Side-chain changes in a minibinder against a BLUF domain-containing protein

The target was a BLUF domain-containing protein from Alphaproteobacteria, represented by this sequence: MPLTQLIYASTPFGFDASLLSNILLDARRCNARDDITGALIARQDLFLQLLEGPEDKVNACYQRIRRDDRHVEVTKLMQRSIKTRLFPSWAMRDDPAYSWMWTMEEVANGAVERATEDEVLNFFTRLSYLKVFPSDGA

The starting design was an 83-residue minibinder: SYEKQLFETLIQIFINLATYHLNRGPLTEEQRKELKEVFNHVKEAAKKAYGGNLPEAVKAFLGAEYTDEEVKKMVKAWEELLN

Predicted structure:
């Protein structure tokens, strides 16, 4: 079964607990129903999400996300075929301050629009490593 | 198995990071240290999943499109780059 890996960005309508809860529920439904895993990076200025799973299921999930009126300016940044998931189980990071991610200033100056596929994949590659080997202990 | 899945995740992480850095120029000392740390975890996972035969483990990950000789060269190149 071919797997796909898709990364998208979106701009949240104001940051609040209700929005974050809905995103987490949607991620869990995709995981349980459609064999989709991945990761969410949630910031006040930016949501980045990676989805991994069967291609038809990931594509359908992404189209539902694009139609969701809780998101603004959904942009696909990367999609590729993969043999192995970076996230065999779901991961989430709320407001991370990693040095290898865009700053708020960089996003405000158009980092998302200029992003290369390698750059955004690198964010999730590093996040996957931190999930396997957490810096503050397992 | 869990050990094989962990190896596959770690080798994918390593390949992604190495590709990212090498596309941007020769490795810096900091980048080399980072890749070496990840590579050591890959080797430890291969030990648990494949009895320490790293070329065998990488061959299983890459699949039939790579010959045993190509995989051995790849592994040797990684070791030389990071040691």
């Amino acid at each position: 079964m071919p797997l796909t890996q898709l990364i998208y960005a979106s701009t949240p309508f104001g940051f609040d607990a209700s929005l974050l809860s809905n995103i987490l529920l949607d991620a869990r439904r995709c995981n349980a129903r459609d064999d989709i895993t991945g990761a969410l990076i949630a910031r006040q200025d930016l949501f980045l999400q990676l989805l991994e799973g069967p291609e038809d299921k990931v594509n359908a999930c992404y189209q539902r996300i694009r139609r969701d009126d809780r998101h603004v300016e959904v942009t696909k940044l990367m999609q590729r075929s993969i043999k192995t998931r970076l996230f065999p189980s779901w991961a989430m990071r709320d407001d991370p301050a990693y040095s290898w991610m865009w700053t708020m200033e960089e996003v405000a100056n158009g980092a998302v629009e200029r992003a290369t596929e390698d750059e955004v994949l690198n964010f999730f590659t590093r996040l996957s490593y931190l999930k396997v080997f957490p810096s503050d202990g397992a | 198995s869990y050990e094989k899945q962990l190896f596959e995740t770690l080798i994918q992480i390593f390949i992604n990071l190495a590709t990212y850095h090498l596309n941007r120029g020769p490795l810096t000392e900091e980048q080399r240290k980072e890749l070496k740390e990840v590579f050591n975890h890959v080797k430890e996972a291969a030990k648990k999943a494949y009895g320490g035969n790293l070329p065998e483990a990488v061959k299983a990950f890459l699949g039939a499109e790579y010959t045993d000789e190509e995989v051995k060269k790849m592994v040797k190149a990684w070791e030389e780059l990071l040691n």

Every structure and outcome described here was predicted by computer, and none was measured in a laboratory.

The first design combined L6→V + L17→F, both in the binder's first helix, and was expected to be a much weaker binder than the starting design. L6 had only grazed target V132, while L17 had rested against target T125 and R126. The altered binder could not be placed reliably on the target. A rigid phenyl ring may have fitted poorly where leucine had sat, but the effects of the two changes could not be separated.

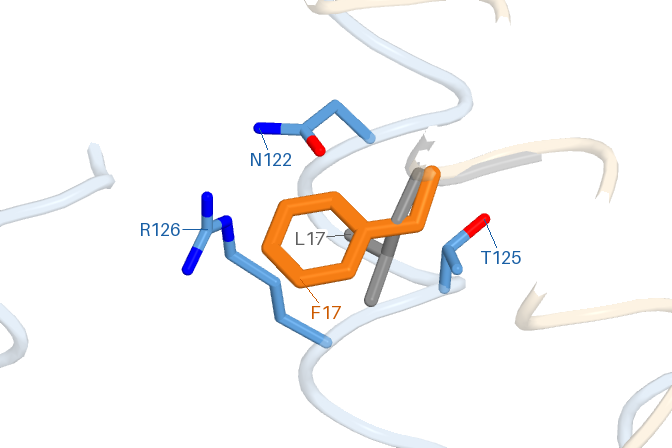
L17→F overlaid on the earlier pose, with the old side chain in gray, the new one in orange and target N122, T125 and R126 in blue. Here and below, any dashes link polar atoms that lie close in one sampled model; the discussion ignores those that don't recur across predictions.

For E8→T + N23→R, also in the first helix, the predicted effect was strongly negative. Binder E8 had lain against target T84, and binder N23 had formed a hydrogen bond to target D118. Arginine can pair with aspartate, but may have been too long for a site that suited asparagine. No dependable arrangement emerged to show which change did the damage.

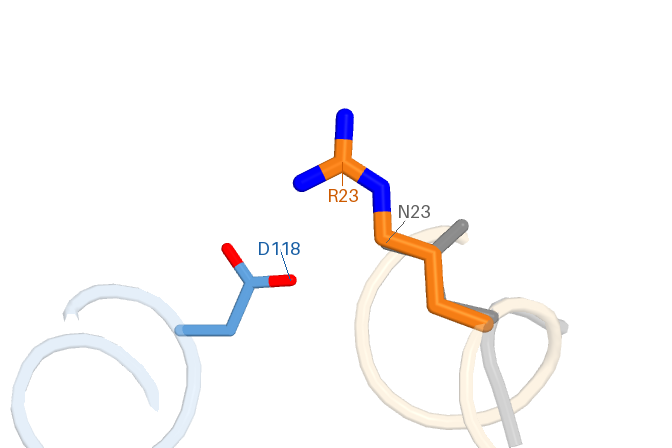
N23→R overlaid on the earlier pose, beside target D118.

K73→E, in the fourth helix, was predicted to impair binding severely. Binder K73 had made no lasting contact with the target, yet reversing its charge left the binder's placement uncertain. The contacts did not explain this result.

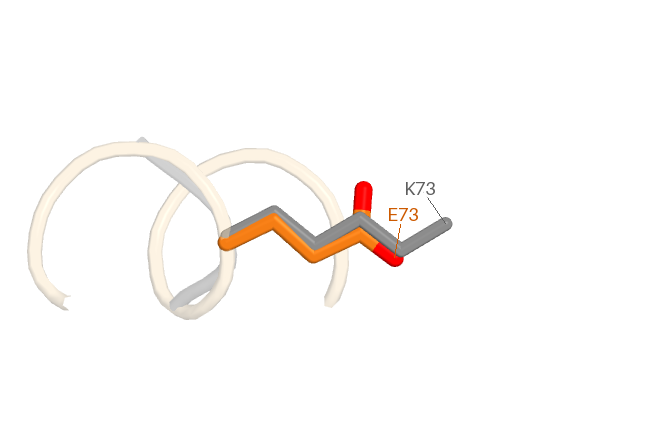
K73→E overlaid on the earlier pose, with no target residue near enough to draw.

With L17→E alone, the design was expected to be a far weaker binder than the start. Leucine had offered a nonpolar surface to target T125 and R126, and with glutamate no clear binding mode remained. Any attraction to the arginine apparently failed to repay the lost packing and the cost of drawing a carboxylate out of water.

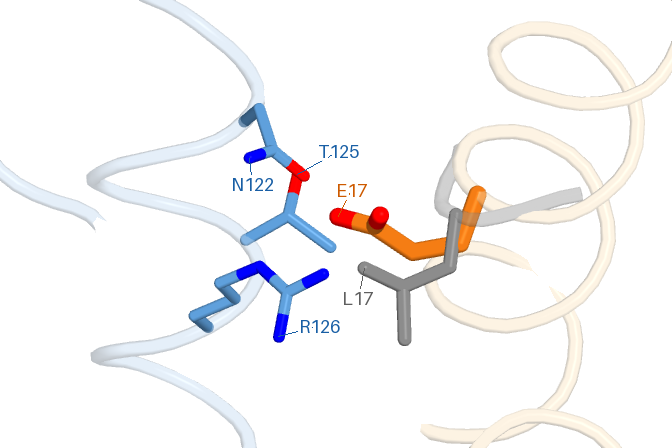
L17→E overlaid on the earlier pose, near target N122, T125 and R126.

I13→N, midway along the first helix, had a large negative predicted effect. Binder I13 had nestled among T125, S128 and Y129 on a target helix, whereas the asparagine design found no settled position. A small polar amide probably could not replace the hydrocarbon that had covered this patch.

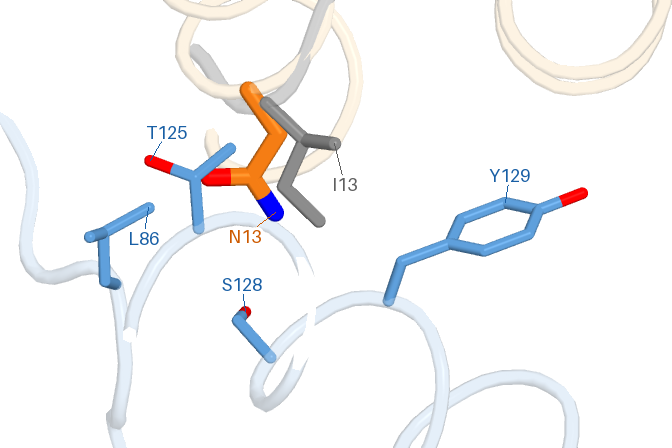
I13→N overlaid on the earlier pose, among target L86, T125, S128 and Y129.

Q5→E, near the start of the first helix, was predicted to improve binding. Glutamate lay against target P88 just as glutamine had, and elsewhere binder E37 lost its hydrogen bond to target Y129. These contacts did not account for the gain, although a change that added charge while preserving shape might have acted through longer-range electrostatics. This became the best design so far, and E5 was carried forward.

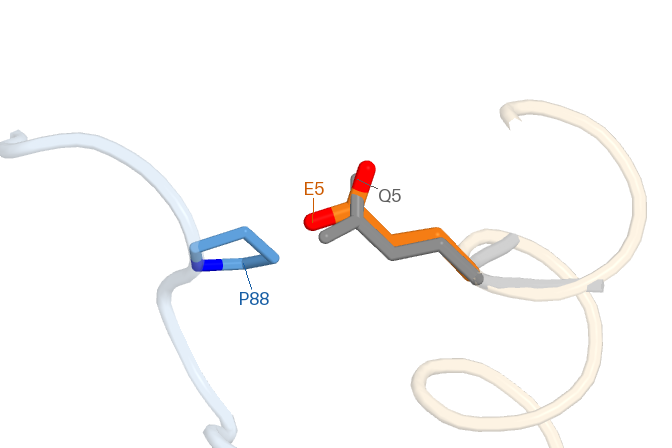
Q5→E beside target P88.

On that background, N16→L + F61→N was predicted to impair binding greatly. Binder N16, in the first helix, had touched target L121 and T125 and hydrogen-bonded to the latter, while F61, in the third helix, had leaned on target T84. A leucine side chain cannot form that bond, and asparagine lacks the broad face of a ring. Either loss may have mattered, but the new complex was too uncertain to tell.

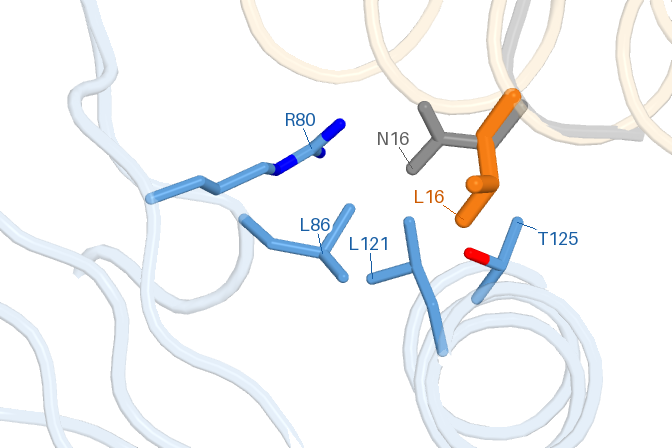
N16→L overlaid on the earlier pose, among target R80, L86, L121 and T125.

The design with N16→A + L62→Y was expected to be a much weaker binder than the best so far. Alanine still touched target T125, but gave up the hydrogen bond and the contact with target L121. In the third helix, binder L62 had made a backbone hydrogen bond with target K83, which tyrosine merely brushed. Binder E5 and F61 also lost their packing against target P88 and T84, respectively. The missing amide at position 16 was a plausible cause, though it was not tested alone.

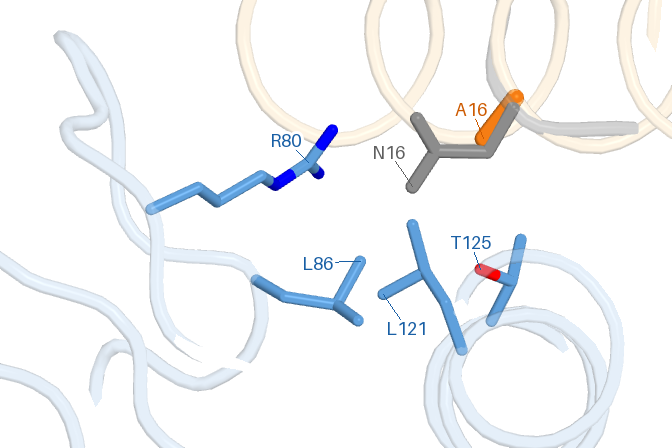
N16→A among target R80, L86, L121 and T125.

The predicted effect of N16→L + Y20→H, a turn apart on the first helix, was strongly negative. Binder Y20 had spread across target D118, E119 and N122, and histidine offered a smaller ring. The amide that had bonded to target T125 was again removed, and no trustworthy placement resulted. Every replacement of N16 had fared badly, which suggested a need for its hydrogen bonding, although each had come with a second change.

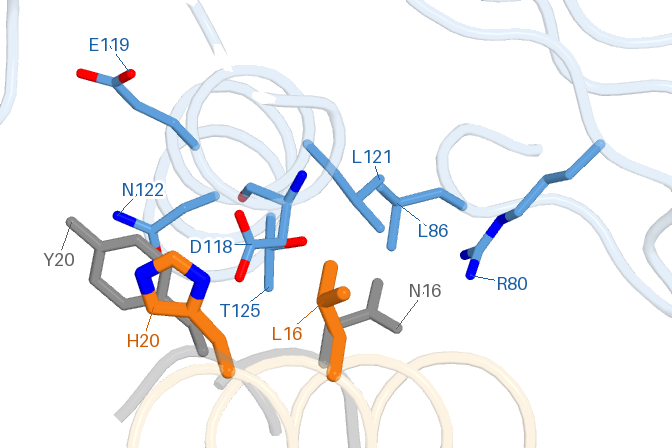
N16→L + Y20→H overlaid on the earlier pose, near target residues including D118, E119, L121, N122 and T125.

T9→I + L62→Y, in the first and third helices, gave a design expected to be a stronger binder. Binder T9 had only skimmed target R85, L86, P88 and S128, whereas isoleucine settled against P88. Y62 again made slight contact with target K83 in place of the backbone hydrogen bond, and binder E5 and F61 again lost their packing against target P88 and T84. Isoleucine keeps the branched shape of threonine but is larger and nonpolar, which may have suited the proline ring, although neither change was isolated. Since L62→Y was tolerated here, N16→A became the likelier cause of the earlier setback. Both changes joined E5 in the best design so far.

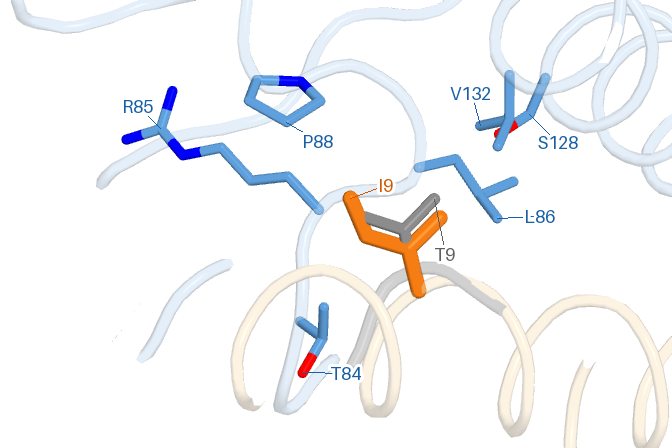
T9→I near target T84, R85, L86, P88, S128 and V132.

L10→F + Y20→I, both in the first helix, was predicted to impair binding sharply. Phenylalanine kept leucine's contact with target F133 and also reached V132. Isoleucine at position 20 still met target D118 and N122 but exchanged E119 for L121. Meanwhile, binder R24 lost its salt bridge to target D118, and binder H41 its hydrogen bond to target Y129. The new nonpolar contacts seemed a poor trade for these polar links, whichever change had disturbed them.

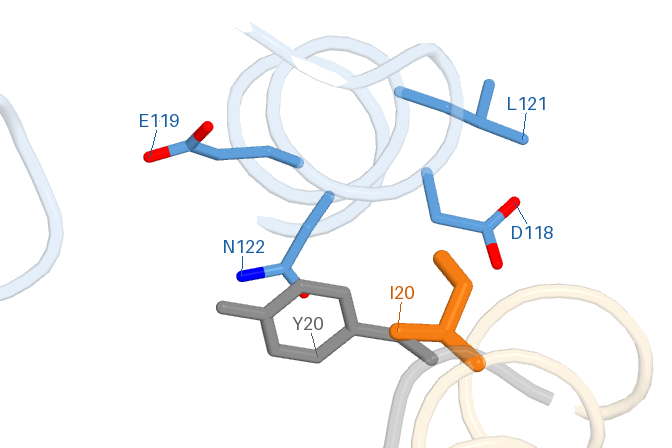
Y20→I beside target D118, E119, L121 and N122.

N83→Q, at the binder's C-terminus, was predicted to leave binding essentially unchanged. Neither amide engaged the target steadily, so the extra methylene presumably had little to act on. The change was not kept.

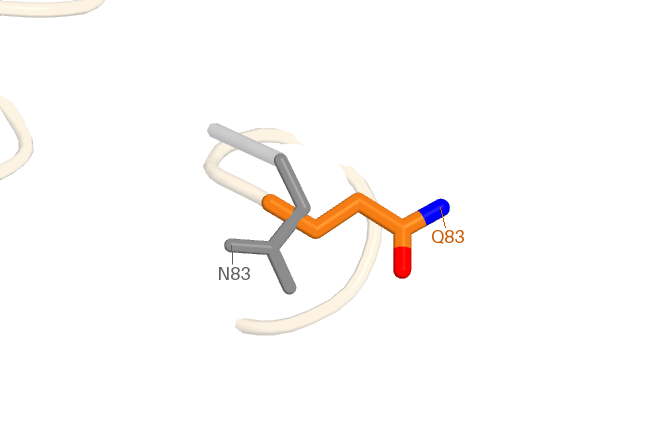
Binder N83→Q, with no target residue close enough to show.

For L6→K + W78→F, in the first and fourth helices, the predicted effect was neutral. Where leucine had scarcely reached target V132, lysine lay against V132 and F133, perhaps using the hydrocarbon part of its chain. Neither ring at position 78 held a contact with the target. Binder E5 regained target P88, and binder Q12 met target T84 and hydrogen-bonded to its backbone. These added contacts brought no net benefit, and the best design so far stood.

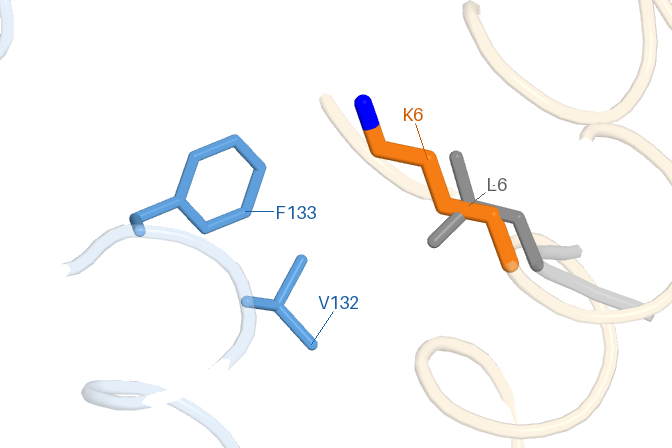
L6→K beside target V132 and F133.

A design carrying L10→Y + H41→L was expected to be a far weaker binder. Tyrosine at position 10 touched target V132 as well as F133. Binder H41, in the second helix, had hydrogen-bonded to target Y129 and D136 while resting against Y129 and F133, and leucine retained only the F133 contact. The loss of histidine's polar ring was a reasonable explanation. However, both designs with an aromatic residue at position 10 had done badly, so bulk there may also have contributed.

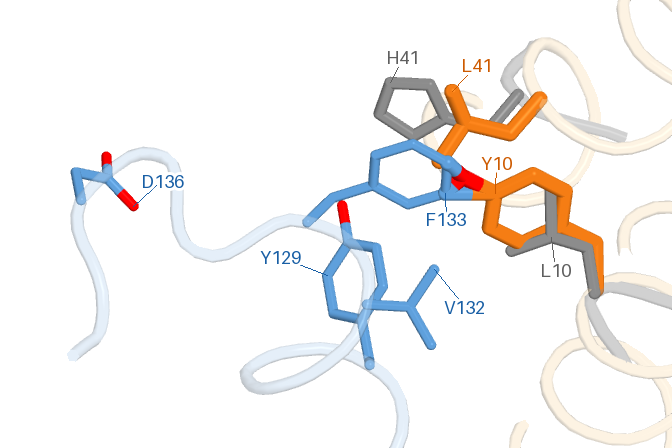
L10→Y + H41→L near target Y129, V132, F133 and D136.

I13→E was predicted to impair binding severely. The binder no longer took up a well-defined position once the isoleucine facing target T125, S128 and Y129 was replaced. Together with I13→N, this suggested that the patch needed a nonpolar partner and accepted neither an amide nor a carboxylate.

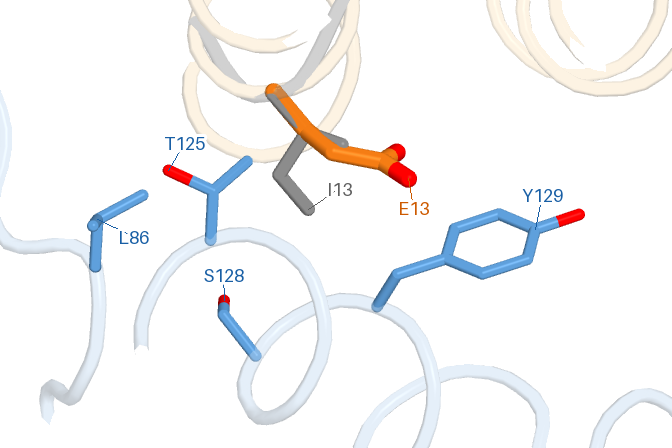
I13→E overlaid on the earlier pose, among target L86, T125, S128 and Y129.

A60→K + N83→Q, in the third helix and at the C-terminus, made no appreciable difference to predicted binding. Neither position contacted the target consistently, before or after. Binder Q12 gained a hydrogen bond to the backbone of target R85 without evident benefit, and the changes were set aside.

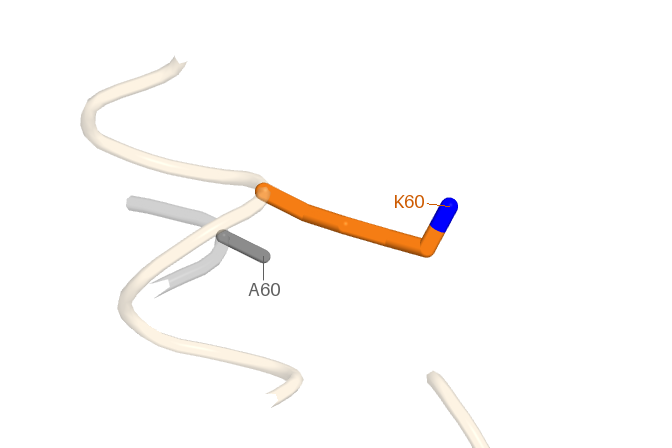
A60→K, with no target residue near enough to draw.

With Y66→F, in a binder loop, binding was expected to stay about the same. Neither ring had a steady partner on the target, so the hydroxyl was probably dispensable. The best design so far kept its tyrosine.

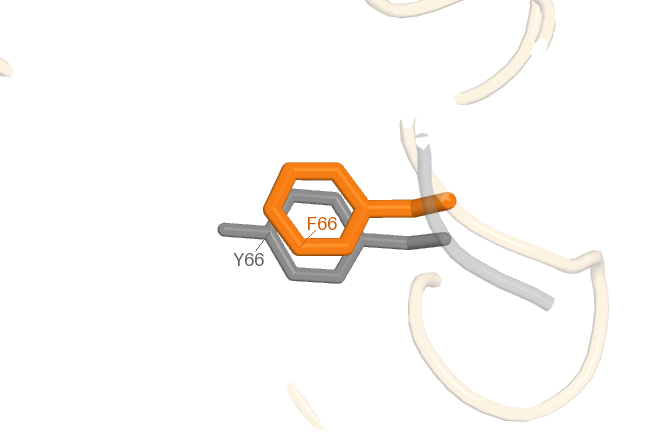
Y66→F, with no target residue close enough to show.

The predicted effect of I13→M + F61→Q was large and negative, and the resulting complex was poorly defined. Binder F61 had by then been only in glancing contact with target K83 and T84, while I13 had still sat among target T125, S128 and Y129. Methionine is nonpolar but unbranched and flexible, so isoleucine's shape may have mattered along with its hydrophobicity. A contribution from F61→Q could not be excluded.

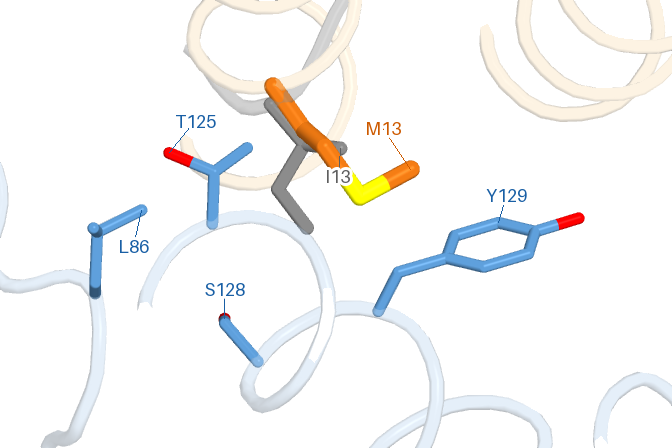
I13→M overlaid on the earlier pose, among target L86, T125, S128 and Y129.

Q31→D, in the second helix, was predicted neither to improve nor to impair binding noticeably. Position 31 had no persistent contact with the target in either form. Binder Q12 came to rest against target T84, but the change was not carried forward.

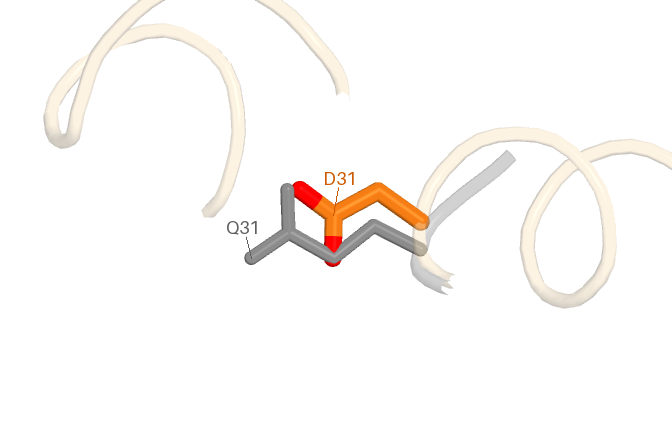
Q31→D, with no target residue near enough to draw.

The best design overall carried Q5→E + T9→I + L62→Y. Its interface was modelled with confidence, and it was expected to be a much stronger binder than the starting design. Its sequence was: SYEKELFEILIQIFINLATYHLNRGPLTEEQRKELKEVFNHVKEAAKKAYGGNLPEAVKAFYGAEYTDEEVKKMVKAWEELLN

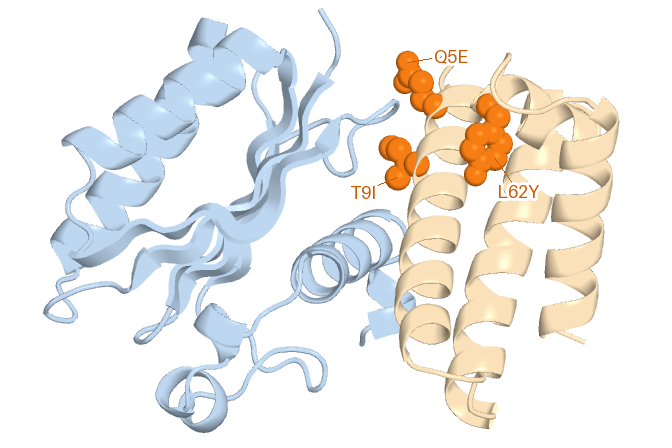
The final complex, with the target in pale blue, the binder in pale orange and the side chains changed by Q5→E + T9→I + L62→Y as orange spheres.

The predictions favored a binder whose first helix laid aliphatic side chains along the target. The clearest cases, supported by single changes, were I13 against target T125, S128 and Y129, and L17 against target T125 and R126. Binder L10 against target F133 and binder I9 against target P88 extended this surface, though their support came from paired changes. Glutamate was preferred to glutamine at binder position 5, for reasons the contacts did not reveal.

Around that nonpolar strip, the favored design placed side chains able to form polar links. Binder N16 hydrogen-bonded to target R80 and T125, and binder H41 to target Y129 and D136, while the large ring of binder Y20 covered target D118, E119 and N122. Binder N23 and R24 engaged target D118, binder H21 and E34 engaged target R126, and binder E65 paired with target K83, although of these only N23 was ever varied.

The predictions argued against polar or acidic residues at binder position 13, and against glutamate at 17 or even at 73, which had no steady target contact. With less certainty, they disfavored aromatic residues at 10 and 17, polar residues at 61, and replacement of N16, Y20 or H41. Other changes away from the interface were largely neutral, and extra contacts did not in themselves improve predicted binding, least of all when existing hydrogen bonds at H41 were lost.